# Designing a minibinder against a GntR-family regulator

The target is a predicted GntR-family transcriptional regulator of the propionate catabolism operon, from Hyphomicrobiales. Its site spans several helices and loops, mixing hydrophobic and charged side chains.

Target sequence: MNDTVGRTILEGTEGDEQTLSDRAFRQISDAIVRGEIKPGAKLSEPDLSRRLGVSRGPLREAIRRLEERRLVTRSPRLGARVVTITQEMMSETFAIREVLEGLAAREAAGRITDAQVDELYTMLQAHETQLNLGSRGYVQNGADEDFHFAIVRYSGSSSLFHLLCDEYYQLIRLYRFQHAIVSGRAQRAFIEHQRIAAAIADRDADLAEMLMRRHIQASRANMEKALRAREEQEAASVSTRRRRKS

Starting 65-residue binder: MEEILEKIKEAAKEGNAFRVAELYQEILAEAIKRGMSSNEAYQKYGSKVAKYAGKLLFFALSLFW

Backbone model:
Amino acid sequence: MNDTVGRTILEGTEGDEQTLSDRAFRQISDAIVRGEIKPGAKLSEPDLSRRLGVSRGPLREAIRRLEERRLVTRSPRLGARVVTITQEMMSETFAIREVLEGLAAREAAGRITDAQVDELYTMLQAHETQLNLGSRGYVQNGADEDFHFAIVRYSGSSSLFHLLCDEYYQLIRLYRFQHAIVSGRAQRAFIEHQRIAAAIADRDADLAEMLMRRHIQASRANMEKALRAREEQEAASVSTRRRRKS
Amino acid sequence: MEEILEKIKEAAKEGNAFRVAELYQEILAEAIKRGMSSNEAYQKYGSKVAKYAGKLLFFALSLFW
């Protein structure tokens, strides 16, 4: 007699569909980021089911989550495919980010507690230390929290967190990784973070919003500049290859 | 190229996220200089670097924007 069947079922319920779906989601996400599943590639459910050892139910749920996170696109004709991230898509993403992150900063200024202000400044101190170390030192404790995520969290809006942190930031992360784009303006970006934080700490919602919007505009311009430089490098390489008459 | 990969492994052991990011930029740039497209360079070296230093790299690529 198994008198613990009910207890076992309760323990295994979260371990069944949701855990399998969560694992499949992470494994496919990692494969996309690492380039094992190429941009534009079709997601074959039979192939993925075999490779991941996951049945169709959890797999379909994982793919649906990838669509929500914009790592996968689906069309009636072409099915589910790994996103091909274009400069036009990033331009649209930054335009939306500007408005939504501006709102997040405004809401944070209205809702941030004194304890959270202390947390924000502690984070900025860790970021400043990391900035001064640059490539010369180890990552400092506390320096690994993203300023933008923190502001969205302090806004208190789960909807903003879902749109920004769960969706748009994933596209930006993949895009930066795919092109190896690091910030070329780290000192200026940090100063801008300090000014936004000060406006939030002062509870100045209008200024916080304005400063955040201008910050995102500057971040977009910096990314676009980095991409043009990469495109010029590629064009130079192609020209060199065509001169193989020697 | 193997030399740059070894430097990435060393920087990752040290927890030096920004050094990892610099070296990742370097290895992609070198691959492109040698005739790979950006997509080919990413697919060949992105998975290798992510294996050695993925968390550090994503951190460095996200900070100070």

All structures and outcomes here are computed predictions, plausible but unverified by measurement.

Each mutant is built on, and compared with, the current lead, the best design so far. Residues numbered above 65 are the target's; the rest are the binder's unless marked otherwise.

## A17R and F58L

Problem: Are A17R and F58L a good or bad idea for binding?

Solution: A bad idea; predicted binding drops. Arg17 gains a salt bridge to Asp144, but Leu58 trades the phenylalanine's contact with target Val33 for Arg173. Glu22 and Gln25 also lose hydrogen bonds, and these losses may outweigh the new bridge.

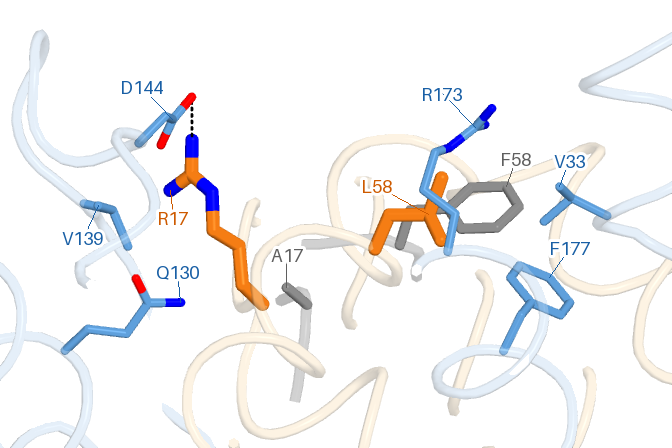
F58L and A17R near target Val33, Asp144 and Arg173, with old side chains gray, new ones orange and target residues blue. Throughout, dashed lines are the polar contacts of just the one model drawn; the description keeps to bonds found in a majority of the models.

## Q43T and W65T

Problem: How would you characterise the impact of Q43T and W65T on the bound state?

Solution: Its predicted stability is essentially unaltered, so neither edit is kept. Thr43 still touches target Lys38. Thr65 gives up tryptophan's broad packing but hydrogen-bonds to Arg97, Arg176 and Ser219, which may compensate.

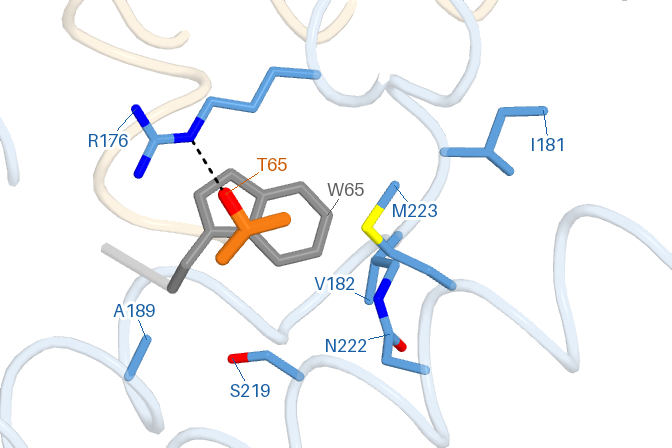
W65T near target Arg176, Ile181 and Ser219.

## E14K and F59N

Problem: Good or bad for binding: E14K with F59N?

Solution: Bad, the model predicts. Position 14 hardly reaches the target either way. Phe59 lies against Val139, Ala143 and Asp144, whereas the smaller, polar Asn59 retains only Asp144, suggesting that lost packing is the cost.

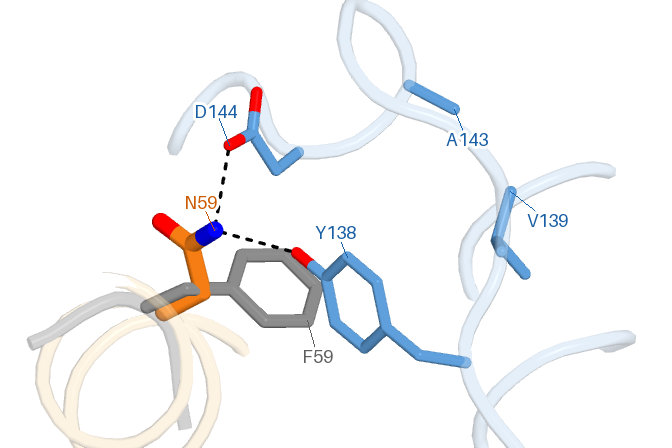
F59N near target Val139, Ala143 and Asp144.

## E22N and G35D

Problem: E22N with G35D: good idea or bad idea?

Solution: Bad idea; computed affinity falls. Asn22 loses glutamate's hydrogen bond to Ser135, and Asp35 loses glycine's backbone bond to Arg241. Glycine may allow a loop shape that aspartate resists.

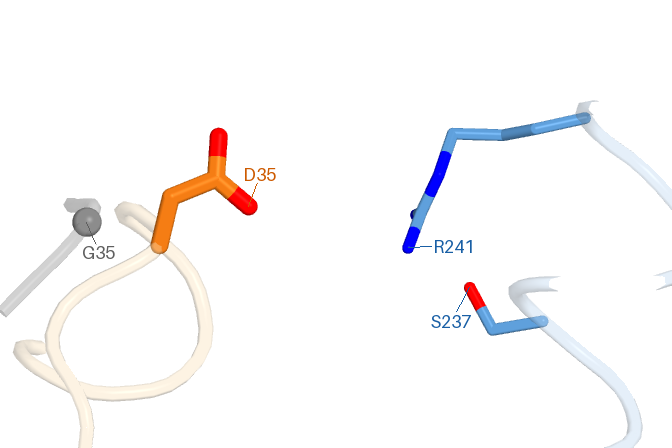
G35D near target Ser237 and Arg241.

## E14I, N16L and S38R

Problem: How do E14I, N16L and S38R affect the bound state?

Solution: It is predicted to be greatly destabilised. The edits remove side chains that hydrogen-bond to Ser135 and Gly137 (Asn16) and to Glu234 (Ser38). The mutant cannot be placed reliably on the target, so the cause remains uncertain.

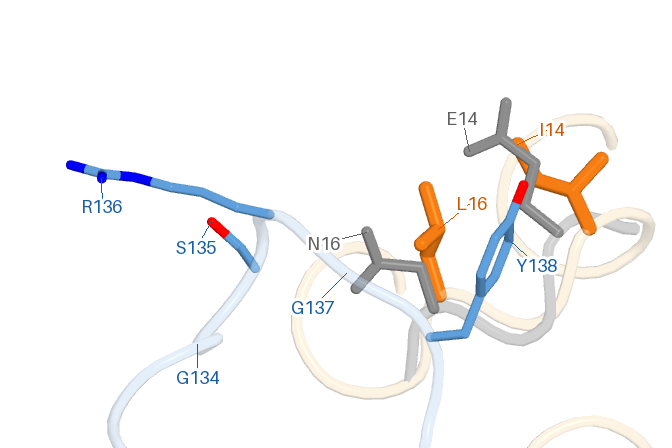
N16L and E14I, laid onto the earlier design's pose, near target Ser135, Gly137 and Tyr138.

## F64Q and W65F

Problem: Good or bad for binding: F64Q with W65F?

Solution: Bad, by prediction. Gln64 loses phenylalanine's packing against His127, Leu131 and Phe190, while Phe65 loses tryptophan's against Ile181, Val182 and Ser183. New backbone hydrogen bonds from Phe65 apparently fail to compensate.

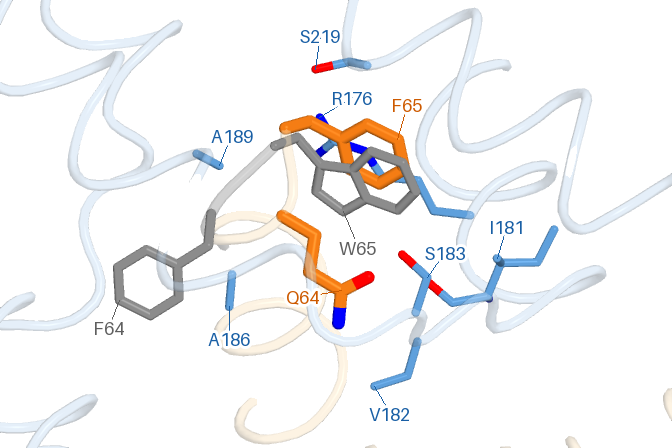
W65F and F64Q near target Arg176, Val182 and Ala186.

## F18L and S47P

Problem: Are F18L and S47P a good or bad idea?

Solution: Neither, really; predicted binding holds steady, and neither is kept. Leu18 only grazes Gln130, where phenylalanine also covers Gly134 and Ser135. Pro47, lacking an amide hydrogen, exchanges a backbone bond to target Arg34 for contact with target Gly35.

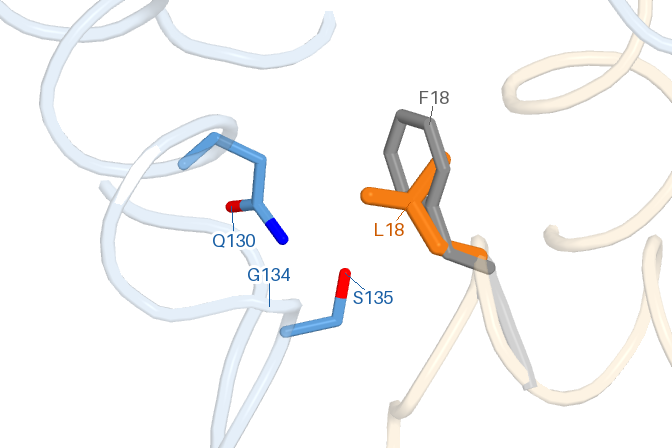
F18L near target Gln130, Gly134 and Ser135.

## F18L and A29N

Problem: What do F18L and A29N do to the bound state?

Solution: Its modelled stability is about the same, and the starting design remains the current lead. Leu18 again sheds packing, while Asn29 adds a hydrogen bond to Arg230. Both Leu18 mutants suggest that Phe18's contacts are dispensable here.

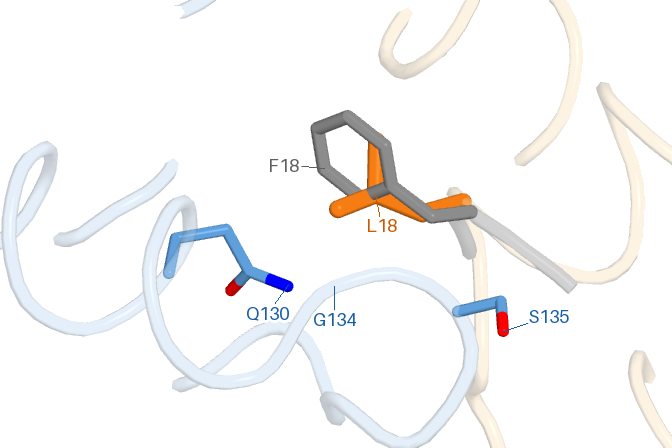
F18L beside target Gln130, Gly134 and Ser135.

## A17M, F58E and L61I

Problem: Good or bad for binding: A17M, F58E and L61I?

Solution: Bad, according to the model. Met17 reaches Gln130, and Glu58 exchanges contact with target Val33 for a salt bridge to Arg173. Ile61 loses leucine's packing against Phe177 and Val182, a plausible cost, though no edit is isolated.

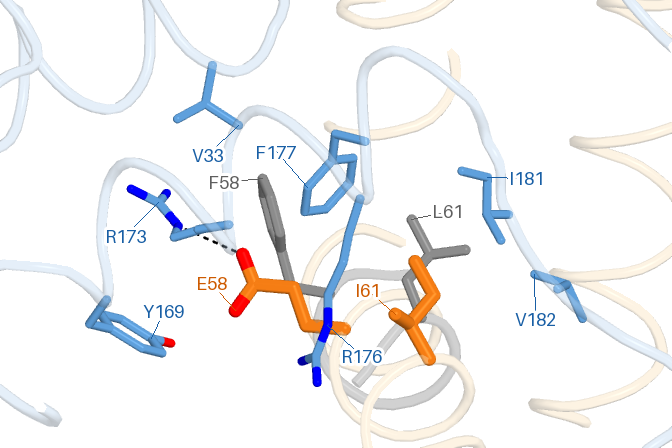
L61I and F58E near target Arg173, Arg176 and Phe177.

## Y42W and F58E

Problem: Y42W with F58E: good idea or bad idea?

Solution: Good idea; predicted affinity rises, and this mutant becomes the current lead. Trp42 keeps tyrosine's hydrogen bond to the backbone of target Val33, and its larger ring adds packing against target Val33, Arg34, Pro39 and Leu174. Glu58 again pairs with the positive Arg173 while still touching Phe177. Either edit, or both, could supply the gain.

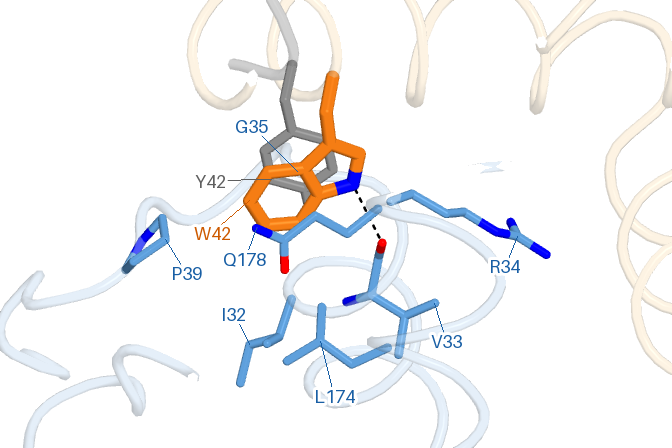
Y42W near target Val33, Arg34, Pro39 and Leu174.

## W42Y and W65F

Problem: How would you characterise the impact of W42Y and W65F?

Solution: The modelled bound state is destabilised. Tyr42 gains hydrogen bonds to the target's backbone but loses Leu174. Trp65 rests against Phe94 and Tyr175 in the current lead, and Phe65 reaches neither. The smaller rings may fill these spaces less well.

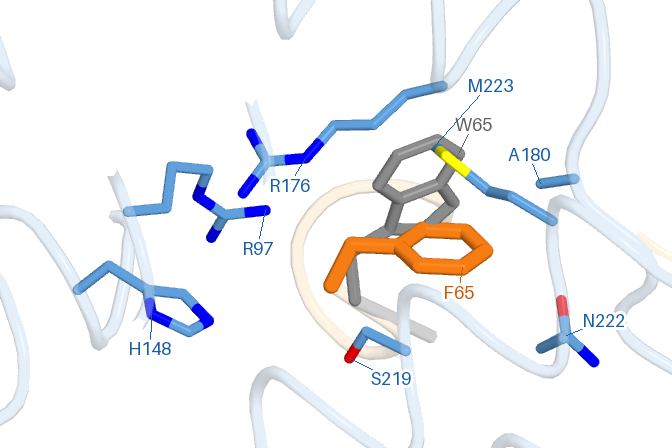
W65F near target Arg97, His148 and Arg176.

## F18W, G46A and F64Q

Problem: Good or bad for binding: F18W, G46A and F64Q?

Solution: Good, the model predicts, and all three join the current lead. Trp18 adds packing against Ile181 and a backbone hydrogen bond to Gln130. Ala46's methyl group meets target Arg34, which glycine only brushes. Gln64 retains contact with Arg185 and Ala186, and its amide bonds to Val182's backbone, as a phenyl ring cannot. F64Q fares worse alongside W65F, so its own contribution is unclear.

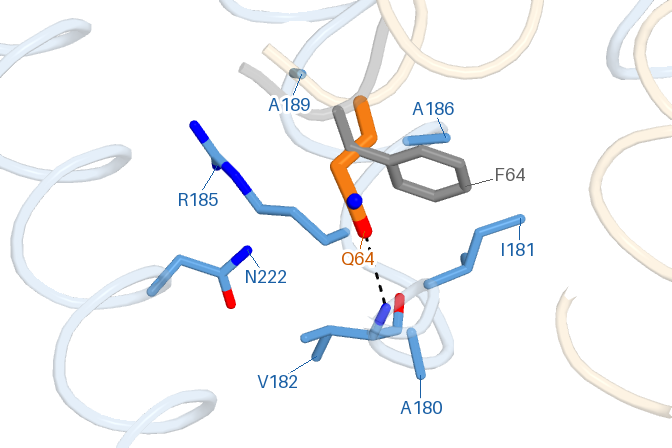
F64Q near target Ile181, Val182, Arg185 and Ala186.

## F59D and L63F

Problem: Are F59D and L63F a good or bad idea?

Solution: A bad idea; predicted binding drops sharply. Asp59 loses phenylalanine's packing against His127, Asp144 and Glu145, and the acidic pair may repel it. Phe63 keeps His127 but trades Leu131 for Gln130, whose hydrogen bonds to Ala17 and Trp18 disappear.

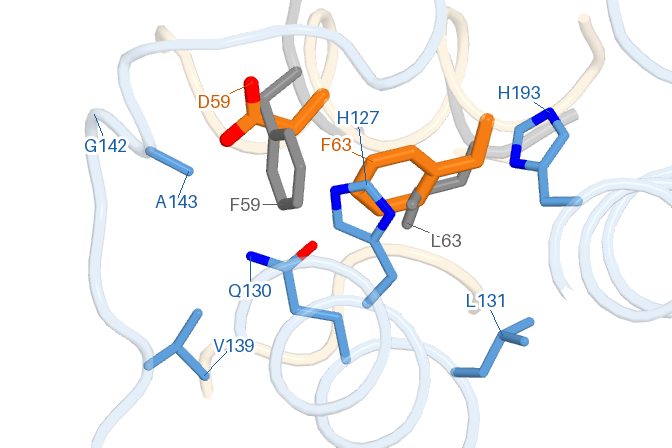
L63F and F59D near target His127, Gln130 and Leu131.

## A50S and L57F

Problem: How do A50S and L57F affect the bound state?

Solution: Its computed stability hardly changes, so neither edit is carried forward. Ser50 adds a hydrogen bond to target Arg34, and Phe57 touches Phe177 as leucine does. The new bond may merely replace one with water.

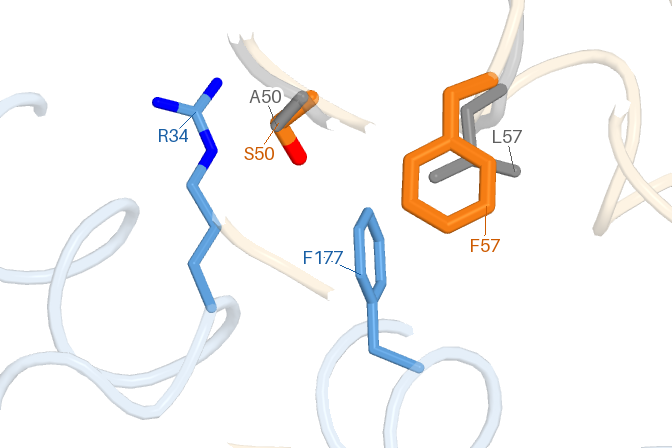
A50S and L57F near target Arg34 and Phe177.

## L28V and L61Y

Problem: Good or bad for binding: L28V with L61Y?

Solution: Very bad, by prediction. Val28 loses only a faint contact with Phe177, and Tyr61 adds Ile181 to leucine's contacts. However, Tyr24 and Trp42 lose their hydrogen bonds to the target's backbone, so the bulkier ring may be displacing its neighbours.

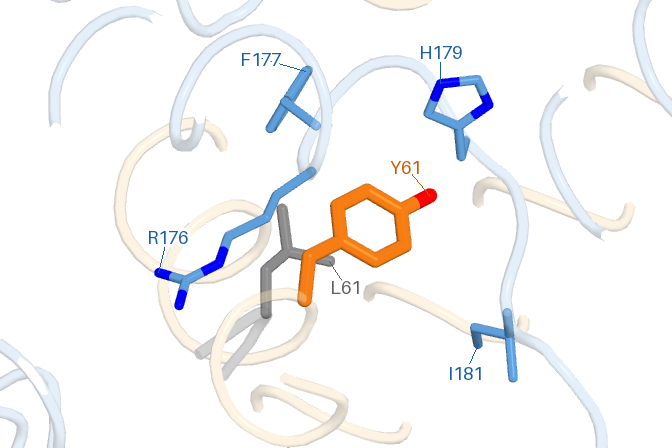
L61Y near target Arg176, Phe177 and Ile181.

## I32V and S38P

Problem: I32V with S38P: good idea or bad idea?

Solution: Good idea; computed affinity rises, and both edits enter the current lead. Val32 largely withdraws from Gln233, while Pro38 picks up that contact and keeps serine's packing against Arg230 and Glu234. Neighbouring Ser37 and Asn39 gain hydrogen bonds to Glu234. Proline often suits the start of a helix and may steady the binder's third helix here.

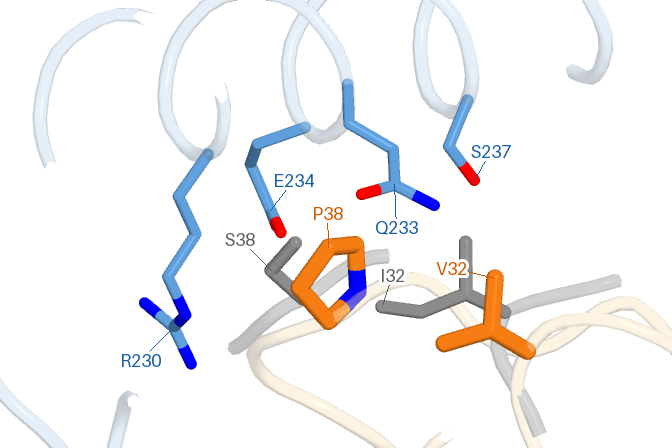
S38P and I32V near target Arg230, Gln233 and Glu234.

## F59Y and L63Q

Problem: What do F59Y and L63Q do to the bound state?

Solution: It is strongly destabilised in the model. Tyr59 keeps Asp144 but leaves His127 and Glu145, and polar Gln63 loses leucine's packing against His127 and Leu131. This part of the binder's fourth helix seems to need nonpolar side chains.

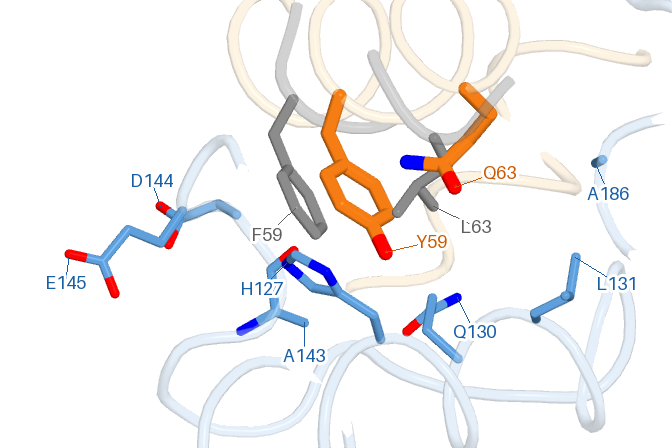
F59Y and L63Q near target His127, Leu131 and Asp144.

## W42Y and W65Y

Problem: Good or bad for binding: W42Y with W65Y?

Solution: Very bad, the model predicts. Tyr42 loses packing against target Val33, Pro39 and Leu174, and Tyr65 against Phe94 and Ser219. Both gain hydrogen bonds, which apparently cannot replace tryptophan's broad surface.

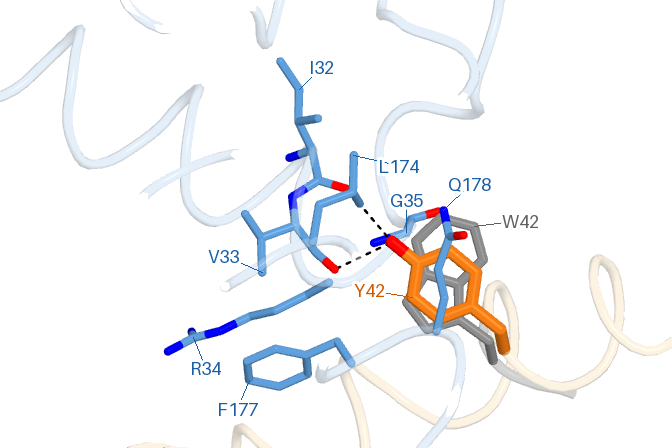
W42Y near target Val33, Leu174 and Phe177.

## The best design

The best design carries F18W, I32V, S38P, Y42W, G46A, F58E and F64Q. It is predicted to bind far better than the starting design, with a confidently modelled interface.

Final sequence: MEEILEKIKEAAKEGNAWRVAELYQEILAEAVKRGMSPNEAWQKYASKVAKYAGKLLEFALSLQW

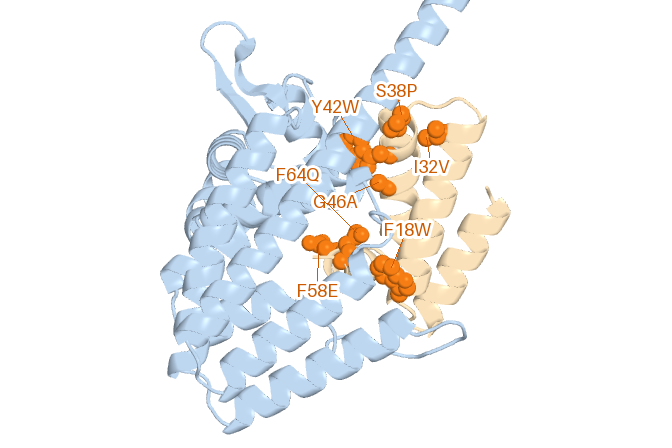
The whole final complex, with the target pale blue, the binder pale orange and side chains that differ from the start as orange spheres.

## What this target wants from a binder

Because the edits come in groups, preferences at single positions are inferences. The predictions favour tryptophan at 42, spanning target Val33, Pro39 and Leu174, together with glutamate at 58 facing Arg173. They also favour nonpolar packing along the fourth helix: Phe59 and Leu63 against His127, and Leu61 against Arg176 and Phe177.

Around this core, the favoured combination has a large aromatic at 18, alanine at 46 and a hydrogen-bonding glutamine at 64, with Gly35 and Pro38 meeting the target helix that bears Glu234 and Arg241. Tryptophan is the safest choice at 65, although threonine appears tolerated in the starting design. Positions 29, 43, 47, 50 and 57 seem permissive.

The predictions argue against polar or acidic replacements at 59, isoleucine or tyrosine at 61, glutamine or phenylalanine at 63, and smaller aromatic rings at 42 and 65, even when these add hydrogen bonds.